User: What surface does this nanobody cover on its target, a CARD domain-containing protein from Amphimedon queenslandica?

Target: NPKDILRTHSDKLVHAISVNLYNVTDALYAKELIPQQTKDEVHVQGVADNKKASNLVYVLEGQLESSLNPEQYLIDICHVLINQQHRTLTDIATSILHQLGECVCVYIISDQYSHYISIH

Starting nanobody: QVQLQESGGGLVQAGGSLRLSCAVSGITVSTAIMYWYRQAPGKQRELVAIIYPDGDKAYADSAKGRFTISRDNTKNTVYLQMDNLKPEDTAVYYCNAYRRSRTYWGQGTQVTVSS

The two are predicted to dock like this:
């Protein structure tokens, strides 16, 4: 169940997203996975990043719940997270994809190890 | 069934004040993220202020120190107090709500600030 899978990881997602908040939010918006007010919200001041991340995850859960194809929506989210090339986000996203039975290929560059995972 | 109705706009001289109201029906404002947006002629709609369900508030740089968002849960109404208004604040101001997976917009209220 995609909703249950996402909820299982929500606390870890909040913490991991808060470290790369702006890039994750902008990437999700570019893929039309969140509404504009959620994107606008992260760029205003006066709210801590962990609260903004918590609100973002809340939006993702709601959008998933109302999606016509929840499995694909969750896959699309995971691809955005993996593309951030951040180890913690990648670990969470690959765990979600494993629970969905999806194949995962991950590549981490720069000061970290290049990593390639393929699952059938 | 969800309705957001803005009021309180009008013509005001620079340096003046206005209070906008957004009367909400169909959802409880304390359970939604409530926003004020504005759109000036020829410009994109921009976020002005936010009030979260827990009462935390946030402001765009252009509004900080001059605008205050607030909420009256007993009247199910959100307010935007606008002080020290400038001609560049001239815009249509929109109330917006996000609750769960749904987005709701008001029809807007015109604010015109003359020099």
């Amino acid at each position: 169940n995609p909703k249950d899978i996402l909820r299982t990881h929500s606390d870890k997602l909040v913490h991991a997203i808060s470290v790369n908040l702006y890039n994750v939010t902008d990437a999700l918006y570019a893929k039309e996975l969140i509404p504009q007010q959620t994107k606008d919200e992260v760029h205003v001041q006066g709210v801590a990043d962990n609260k903004k991340a918590s609100n973002l995850v809340y939006v993702l859960e709601g959008q998933l719940e109302s999606s016509l194809n929840p499995e694909q929506y969750l896959i699309d989210i995971c691809h955005v997270l993996i593309n951030q090339q951040h180890r913690t986000l990648t670990d969470i996203a690959t765990s979600i994809l494993h629970q969905l039975g999806e194949c995962v290929c991950v590549y981490i560059i720069s000061d970290q190890y290049s990593h390639y995972i393929s699952i059938h | 069934q969800v309705q957001l109705q803005e009021s309180g706009g009008g013509l005001v001289q620079a340096g003046g004040s206005l209070r906008l109201s957004c009367a909400v029906s169909g959802i409880t404002v304390s359970t939604a993220i409530m926003y004020w947006y504005r759109q000036a002629p020829g410009k994109q709609r921009e976020l002005v202020a936010i009030i979260y369900p827990d009462g935390d508030k946030a402001y765009a740089d252009s509004a900080k120190g001059r605008f205050t968002i607030s909420r009256d849960n007993t009247k199910n109404t959100v307010y935007l107090q606008m002080d020290n208004l400038k001609p560049e604040d001239t815009a249509v101001y929109y109330c917006n709500a996000y609750r769960r997976s749904r987005t709701y917009w008001g029809q807007g209220t015109q604010v015109t600030v003359s020099s």

Expert: It covers a mostly helical face and an adjoining loop. The target's helices present polar side chains such as Q37, D40, E41, K51, N55 and Q63 alongside Y58 and V59, and the loop runs from V44 to V47. Residues are numbered sequentially along each chain, not by an antibody scheme. Every structure and binding outcome here is a computational prediction, not a measurement.

User: Is predicted binding enhanced by the I50L/D56N/A58L variant?

Expert: No, it is greatly diminished, and the nanobody has no reliable placement. In the starting design, the binder's I50 rests against target E41, D56 forms a salt bridge with target K51, and A58 grazes the target loop. Removing the charge or crowding the loop could each hurt, but the mutations cannot be judged separately.

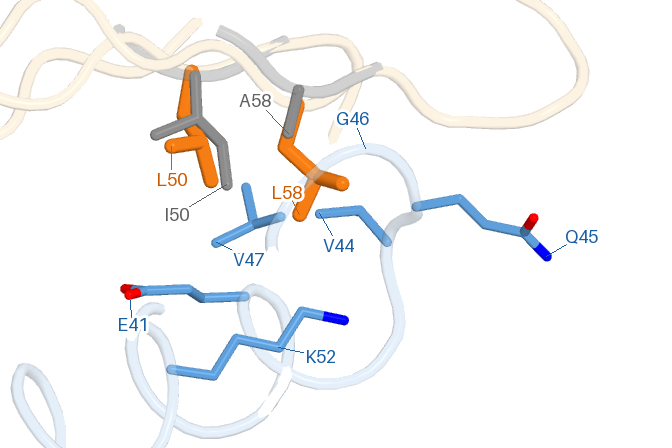
A58L and I50L are laid onto the earlier pose near target E41, V44 and V47, with old side chains gray, new ones orange and target residues blue. These views use one predicted model apiece and draw its polar contacts as dashes; some don't hold up in repeat predictions, and the text doesn't count them.

User: Briefly: Y35S and binding?

Expert: It is predicted to impair it severely. The binder's Y35, in CDR1, lies against target Q37 and hydrogen bonds to target E41. With serine, no dependable pose emerges. Serine keeps a hydroxyl, but probably lacks the reach and bulk to replace the ring.

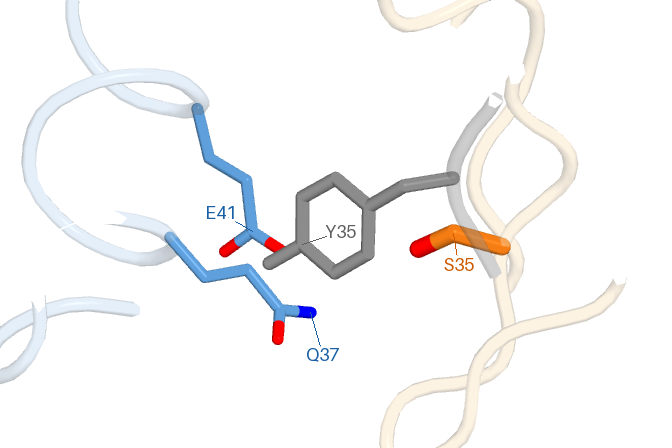
Y35S is shown with target Q37 and E41.

User: Would Y52K/Y59V/Y98H bind any differently from the starting design?

Expert: Yes, far more weakly in the prediction, with no trustworthy pose. The binder's Y52 hydrogen bonds to target E41 and touches V47, K51 and N55. Its Y98 lies against target P35 and V59 and hydrogen bonds to Q63, while its Y59 only skims the loop. Losing the well-connected Y52 and Y98 is a plausible cause, though no mutation is isolated.

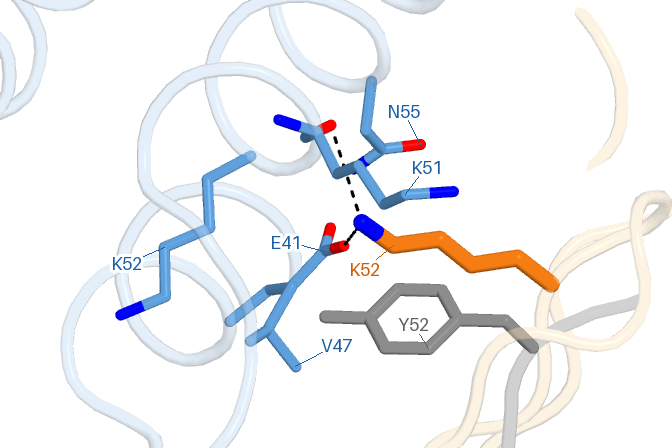
Y52K is shown with target E41, V47, K51 and N55.

User: Does R102Y enhance binding?

Expert: No, predicted binding is essentially unaltered. Neither arginine nor tyrosine at this CDR3 position holds a lasting contact with the target, which probably explains why such different chemistry passes unnoticed.

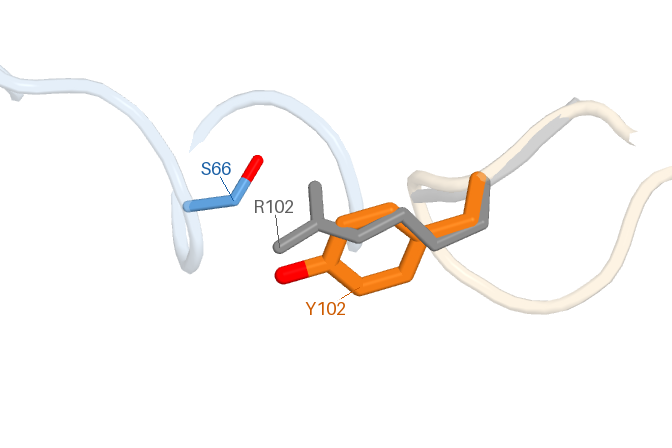
R102Y is shown with target S66.

User: In brief, what does P53M do to binding?

Expert: It is predicted to improve it. The proline in CDR2 makes no consistent contact, whereas methionine reaches target Y58. The binder's Y98 also gains contact with that ring, although its N96 loses a hydrogen bond to target Q37. A flexible, nonpolar side chain seems well suited to covering the aromatic surface. This becomes the best design so far.

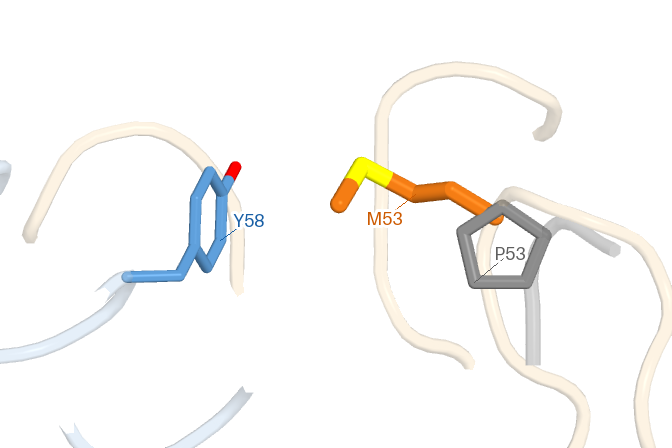
P53M is shown with target Y58.

User: Would adding I33L make any difference?

Expert: Yes, the modelled binding is stronger. Isoleucine in CDR1 touches target Y58, and leucine touches both Y58 and N55. Elsewhere, the binder's A58 settles against target V44 and V47, and its Y59 forms a backbone-to-backbone hydrogen bond with target Q45, while its Y35 loses the bond to target E41. Leucine branches farther from the backbone, which may let the whole nanobody seat better. The best design so far now carries I33L/P53M.

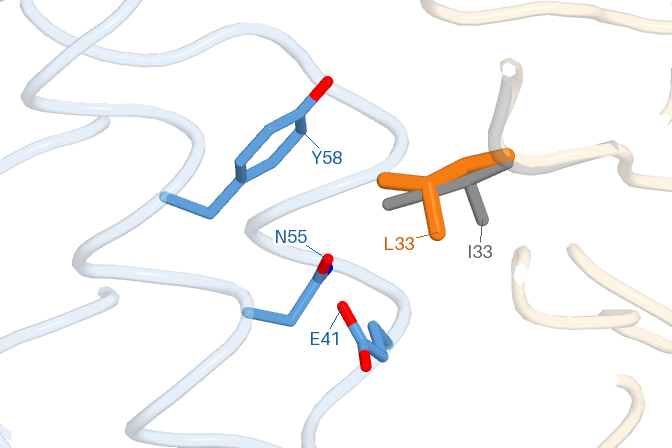
I33L is shown with target E41, N55 and Y58.

User: Is binding enhanced by S101A?

Expert: No, it is predicted to stay about the same. The serine in CDR3 touches target Q63 and hydrogen bonds to S66, and alanine keeps only the Q63 contact. The hydrogen bond apparently adds little, perhaps because water can satisfy the same groups. The mutation is not kept.

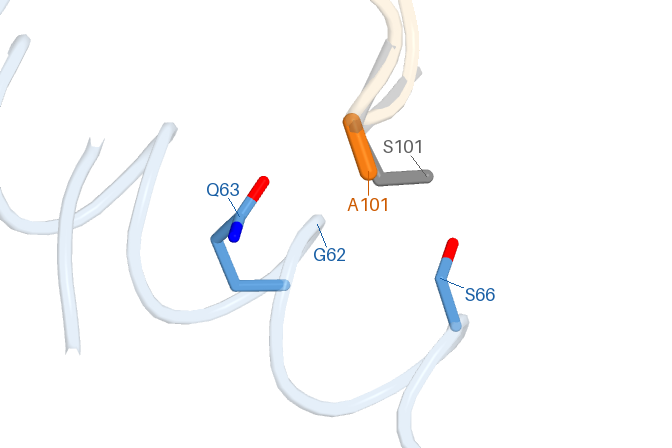
S101A is shown with target G62, Q63 and S66.

User: And K57T, in short?

Expert: It impairs predicted binding. The lysine in CDR2 only brushes target Q45, G46 and V47, and threonine loses even that. The binder's L33, Y52 and A58 also lose contact with target N55, V47 and V44, respectively. The effect may therefore be indirect, through how CDR2 sits.

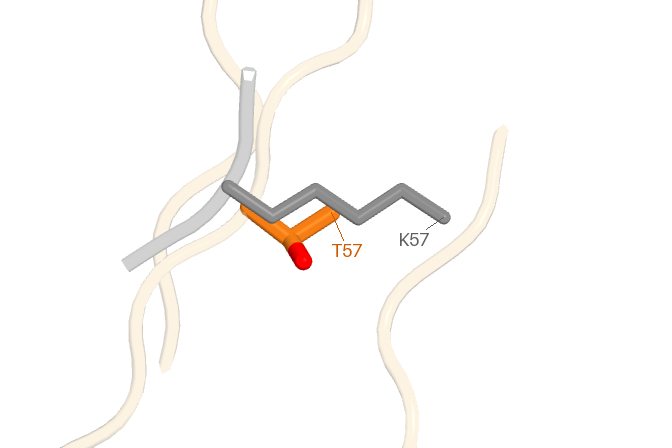
K57T is shown, with no target residue near enough to draw.

User: Would A58S bind any differently from the best design so far?

Expert: Yes, it is expected to bind more weakly. The binder's alanine nestles against target V44 and V47, while serine keeps only V44. Binder D56 picks up target V47, but binder K64 loses its contact with target Q45. A hydroxyl is probably an awkward addition in this close, nonpolar spot.

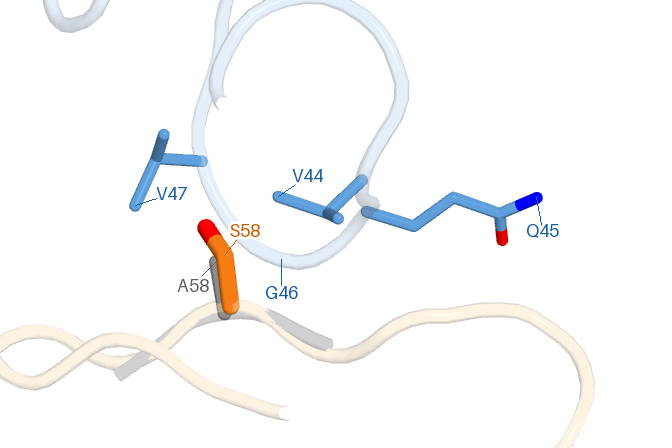
A58S is shown with the target loop from V44 to V47.

User: Does the K57G variant enhance binding?

Expert: No, predicted binding is diminished. Glycine gives up the lysine's faint contact with the target loop. The binder's K64 gains a hydrogen bond to the backbone of target Q45, but its Y52, D56 and A58 lose packing against target V47, K51 and V44, respectively. As with threonine, the change seems to unsettle its neighbors.

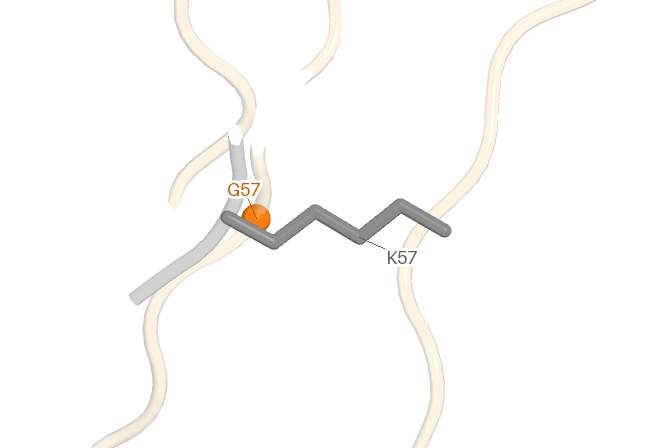
K57G is shown, with no target residue close enough to appear.

User: Briefly: Y59F and binding?

Expert: No real effect is predicted. Binder position 59 hydrogen bonds to target Q45 through the two backbones, and phenylalanine preserves that. The tyrosine's hydroxyl appears unnecessary, and the best design so far stands.

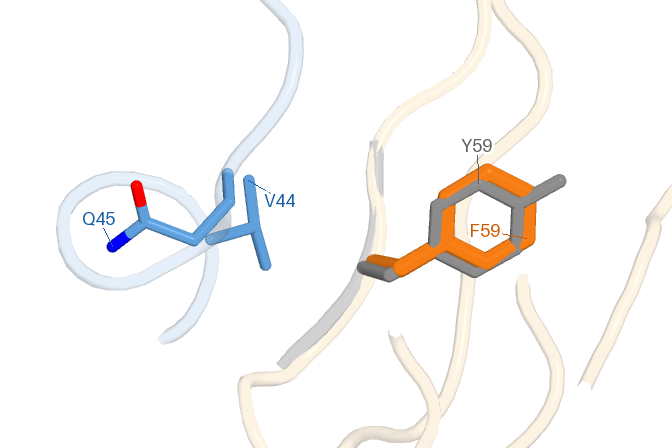
Y59F is shown with target V44 and Q45.

User: Would L33Q change how the nanobody binds?

Expert: Yes, binding is weaker in the model. Glutamine trades the leucine's contacts with target N55 and Y58 for a hydrogen bond to E41, and the binder's Y35 regains its own bond to E41. Meanwhile, binder A58 and Y59 lose their hold on the target loop. The new polar contacts apparently do not repay the lost packing and backbone bond.

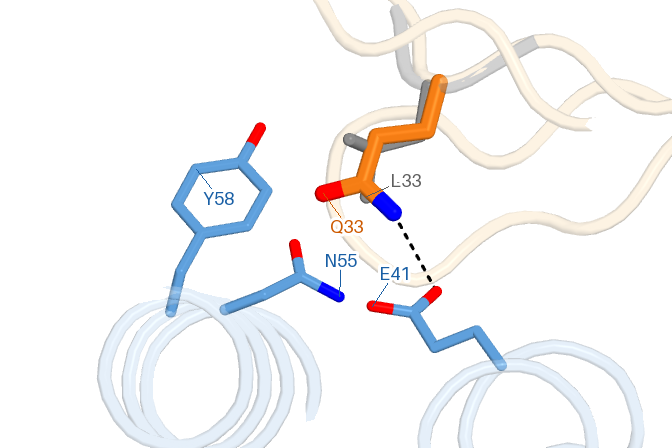
L33Q is shown with target E41, N55 and Y58.

User: Is binding enhanced by Y98F?

Expert: No, it is predicted to fall sharply. Phenylalanine in CDR3 still lies against target P35 and V59, but loses the hydrogen bond to Q63 and the contact with Y58. The binder's L33, Y52 and A58 also lose contact with target N55, V47 and V44. Since only a hydroxyl is removed, that group probably anchors the ring and helps position the rest of the interface.

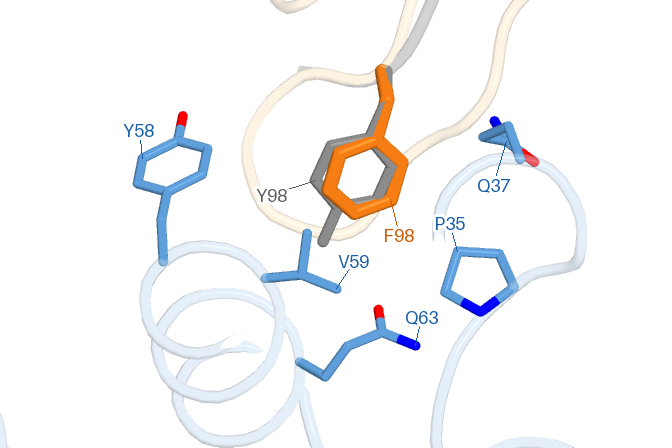
Y98F is shown with target P35, Y58, V59 and Q63.

User: L33A and binding?

Expert: It impairs predicted binding severely. Alanine keeps neither of the leucine's contacts with target N55 and Y58. The binder's Y52 also loses its hydrogen bond to target E41 and its contacts with V47 and N55, although binder Y35 bonds to E41 again. Taken with the isoleucine and glutamine results, this suggests that position 33 needs nonpolar bulk of the right shape.

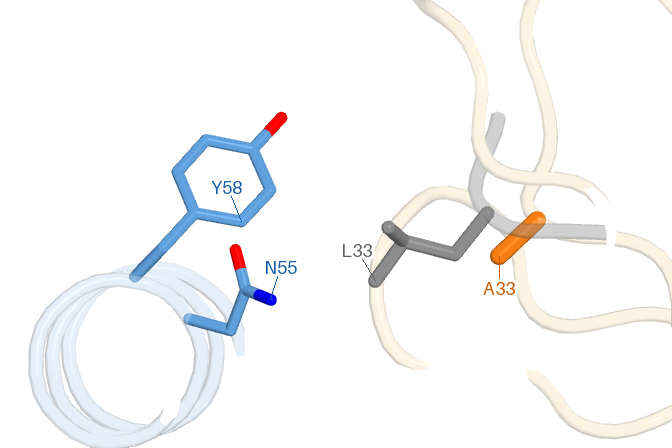
L33A is shown with target N55 and Y58.

User: Would D56E/K57T/S101A bind any differently from the best design so far?

Expert: Yes, more weakly according to the prediction. Binder E56 keeps the aspartate's packing and salt bridge with target K51, while T57 leaves the target loop. A101 touches target G62 and Q63 without the serine's bond to S66. Binder A58 and Y59 lose their loop contacts too. K57T is a likely contributor, since it is unfavorable alone, but the effect of D56E is not isolated.

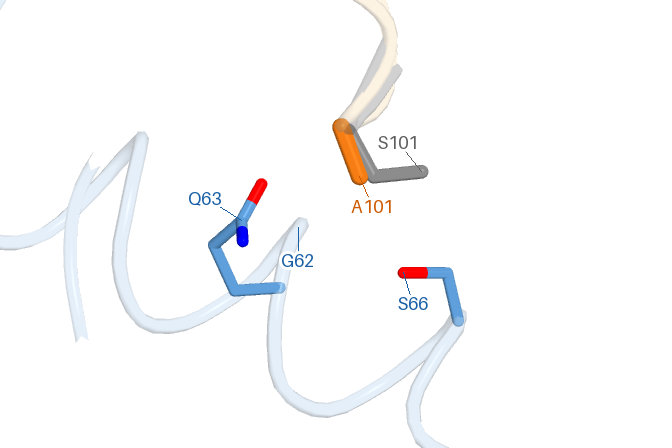
S101A is shown with target G62, Q63 and S66.

User: Is binding enhanced by the D56E/K57T/A58G variant?

Expert: Yes, predicted binding is enhanced, and this becomes the best design so far. Binder E56 maintains the salt bridge with target K51, and T57 now brushes the target loop as lysine does. G58 only grazes the loop, where alanine sits against target V44 and V47. The contacts do not explain the gain. Comparison with the previous variant hints that glycine gives CDR2 room or flexibility to accommodate the other mutations, but A58G is not tested alone.

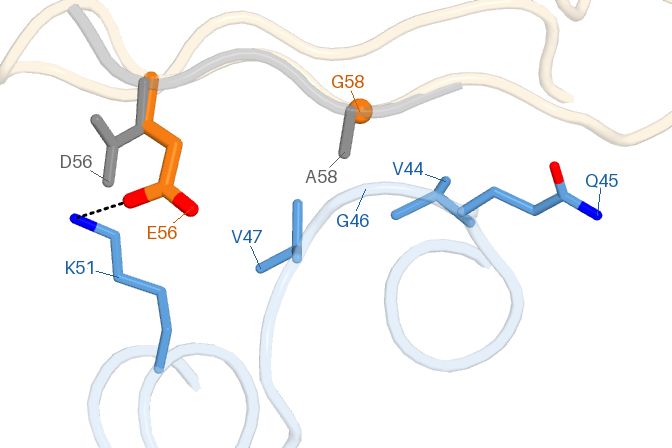
D56E and A58G are shown with target V44, Q45, V47 and K51.

User: Briefly: Y35H/Y52T/G58I and binding?

Expert: It is predicted to impair it greatly, leaving no credible pose. Histidine replaces the binder's ring against target Q37, threonine removes the ring that spans target E41, V47, K51 and N55, and isoleucine adds bulk beside the target loop. Any of these could be responsible, and each position also changes in an earlier variant that loses its pose.

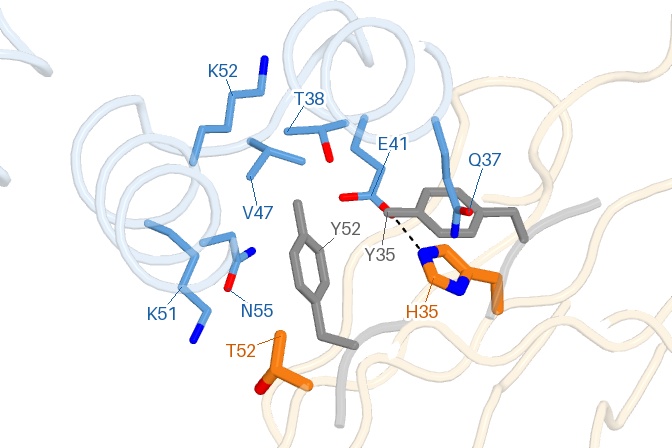
Y52T and Y35H are shown with target Q37, E41, V47, K51 and N55.

User: Would Y59A leave binding any different?

Expert: No, it is predicted to be essentially the same. The binder's backbone hydrogen bond to target Q45 survives removal of the whole ring. As with phenylalanine, the main chain seems to do the work, and the mutation is not carried forward.

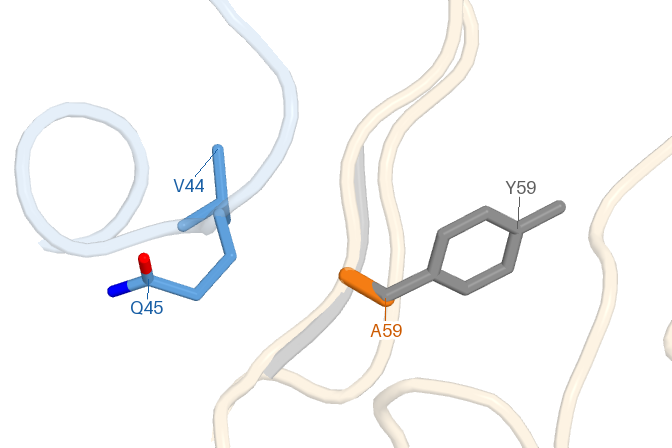
Y59A is shown with target V44 and Q45.

User: Which design is best overall?

Expert: The one carrying I33L/P53M/D56E/K57T/A58G. It is predicted to bind far better than the starting nanobody, and its modelled interface is confident.

Final nanobody: QVQLQESGGGLVQAGGSLRLSCAVSGITVSTALMYWYRQAPGKQRELVAIIYMDGETGYADSAKGRFTISRDNTKNTVYLQMDNLKPEDTAVYYCNAYRRSRTYWGQGTQVTVSS

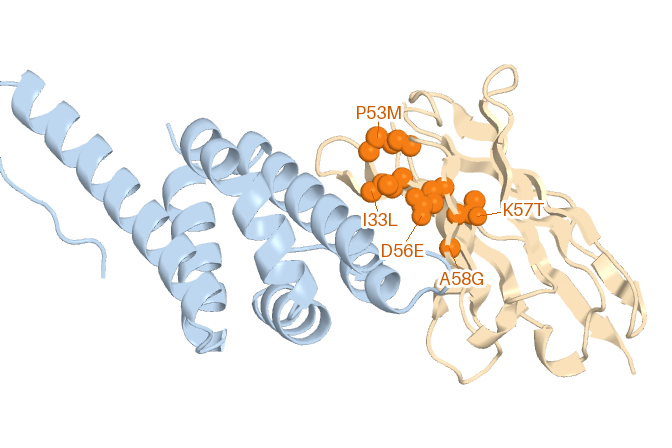
The whole final complex is shown with the target pale blue, the binder pale orange and the side chains that differ from the start as orange spheres.

User: What does this target want from a binder?

Expert: The predictions favor tyrosine at binder positions 35 and 98, the first against target Q37 and the second against P35 and V59 with its hydroxyl bonded to Q63. They also favor nonpolar bulk near target N55 and Y58, supplied by the binder's L33 and M53. Binder Y52 reaches across target E41, V47, K51 and N55 and looks worth keeping, although it is only changed alongside other mutations.

Around that core, acidic residues at binder positions 54 and 56 pair with target K51. The binder's Y37, L47 and I50 cover target D40, E41 and V44, while its N96 and T103 hydrogen bond to target Q37. These contacts are present in the final model, but their individual worth is untested.

Beside the target loop, the predictions favor a very small residue at binder position 58 and a backbone at 59 placed to bond with target Q45. Positions 59, 101 and 102 tolerate the side chains tried singly. The changes to avoid are shrinking Y35, removing the hydroxyl of Y98, making 33 small or polar, putting serine or probably anything bulky at 58, and replacing K57 with threonine or glycine on its own. Threonine there is favored only together with E56 and G58.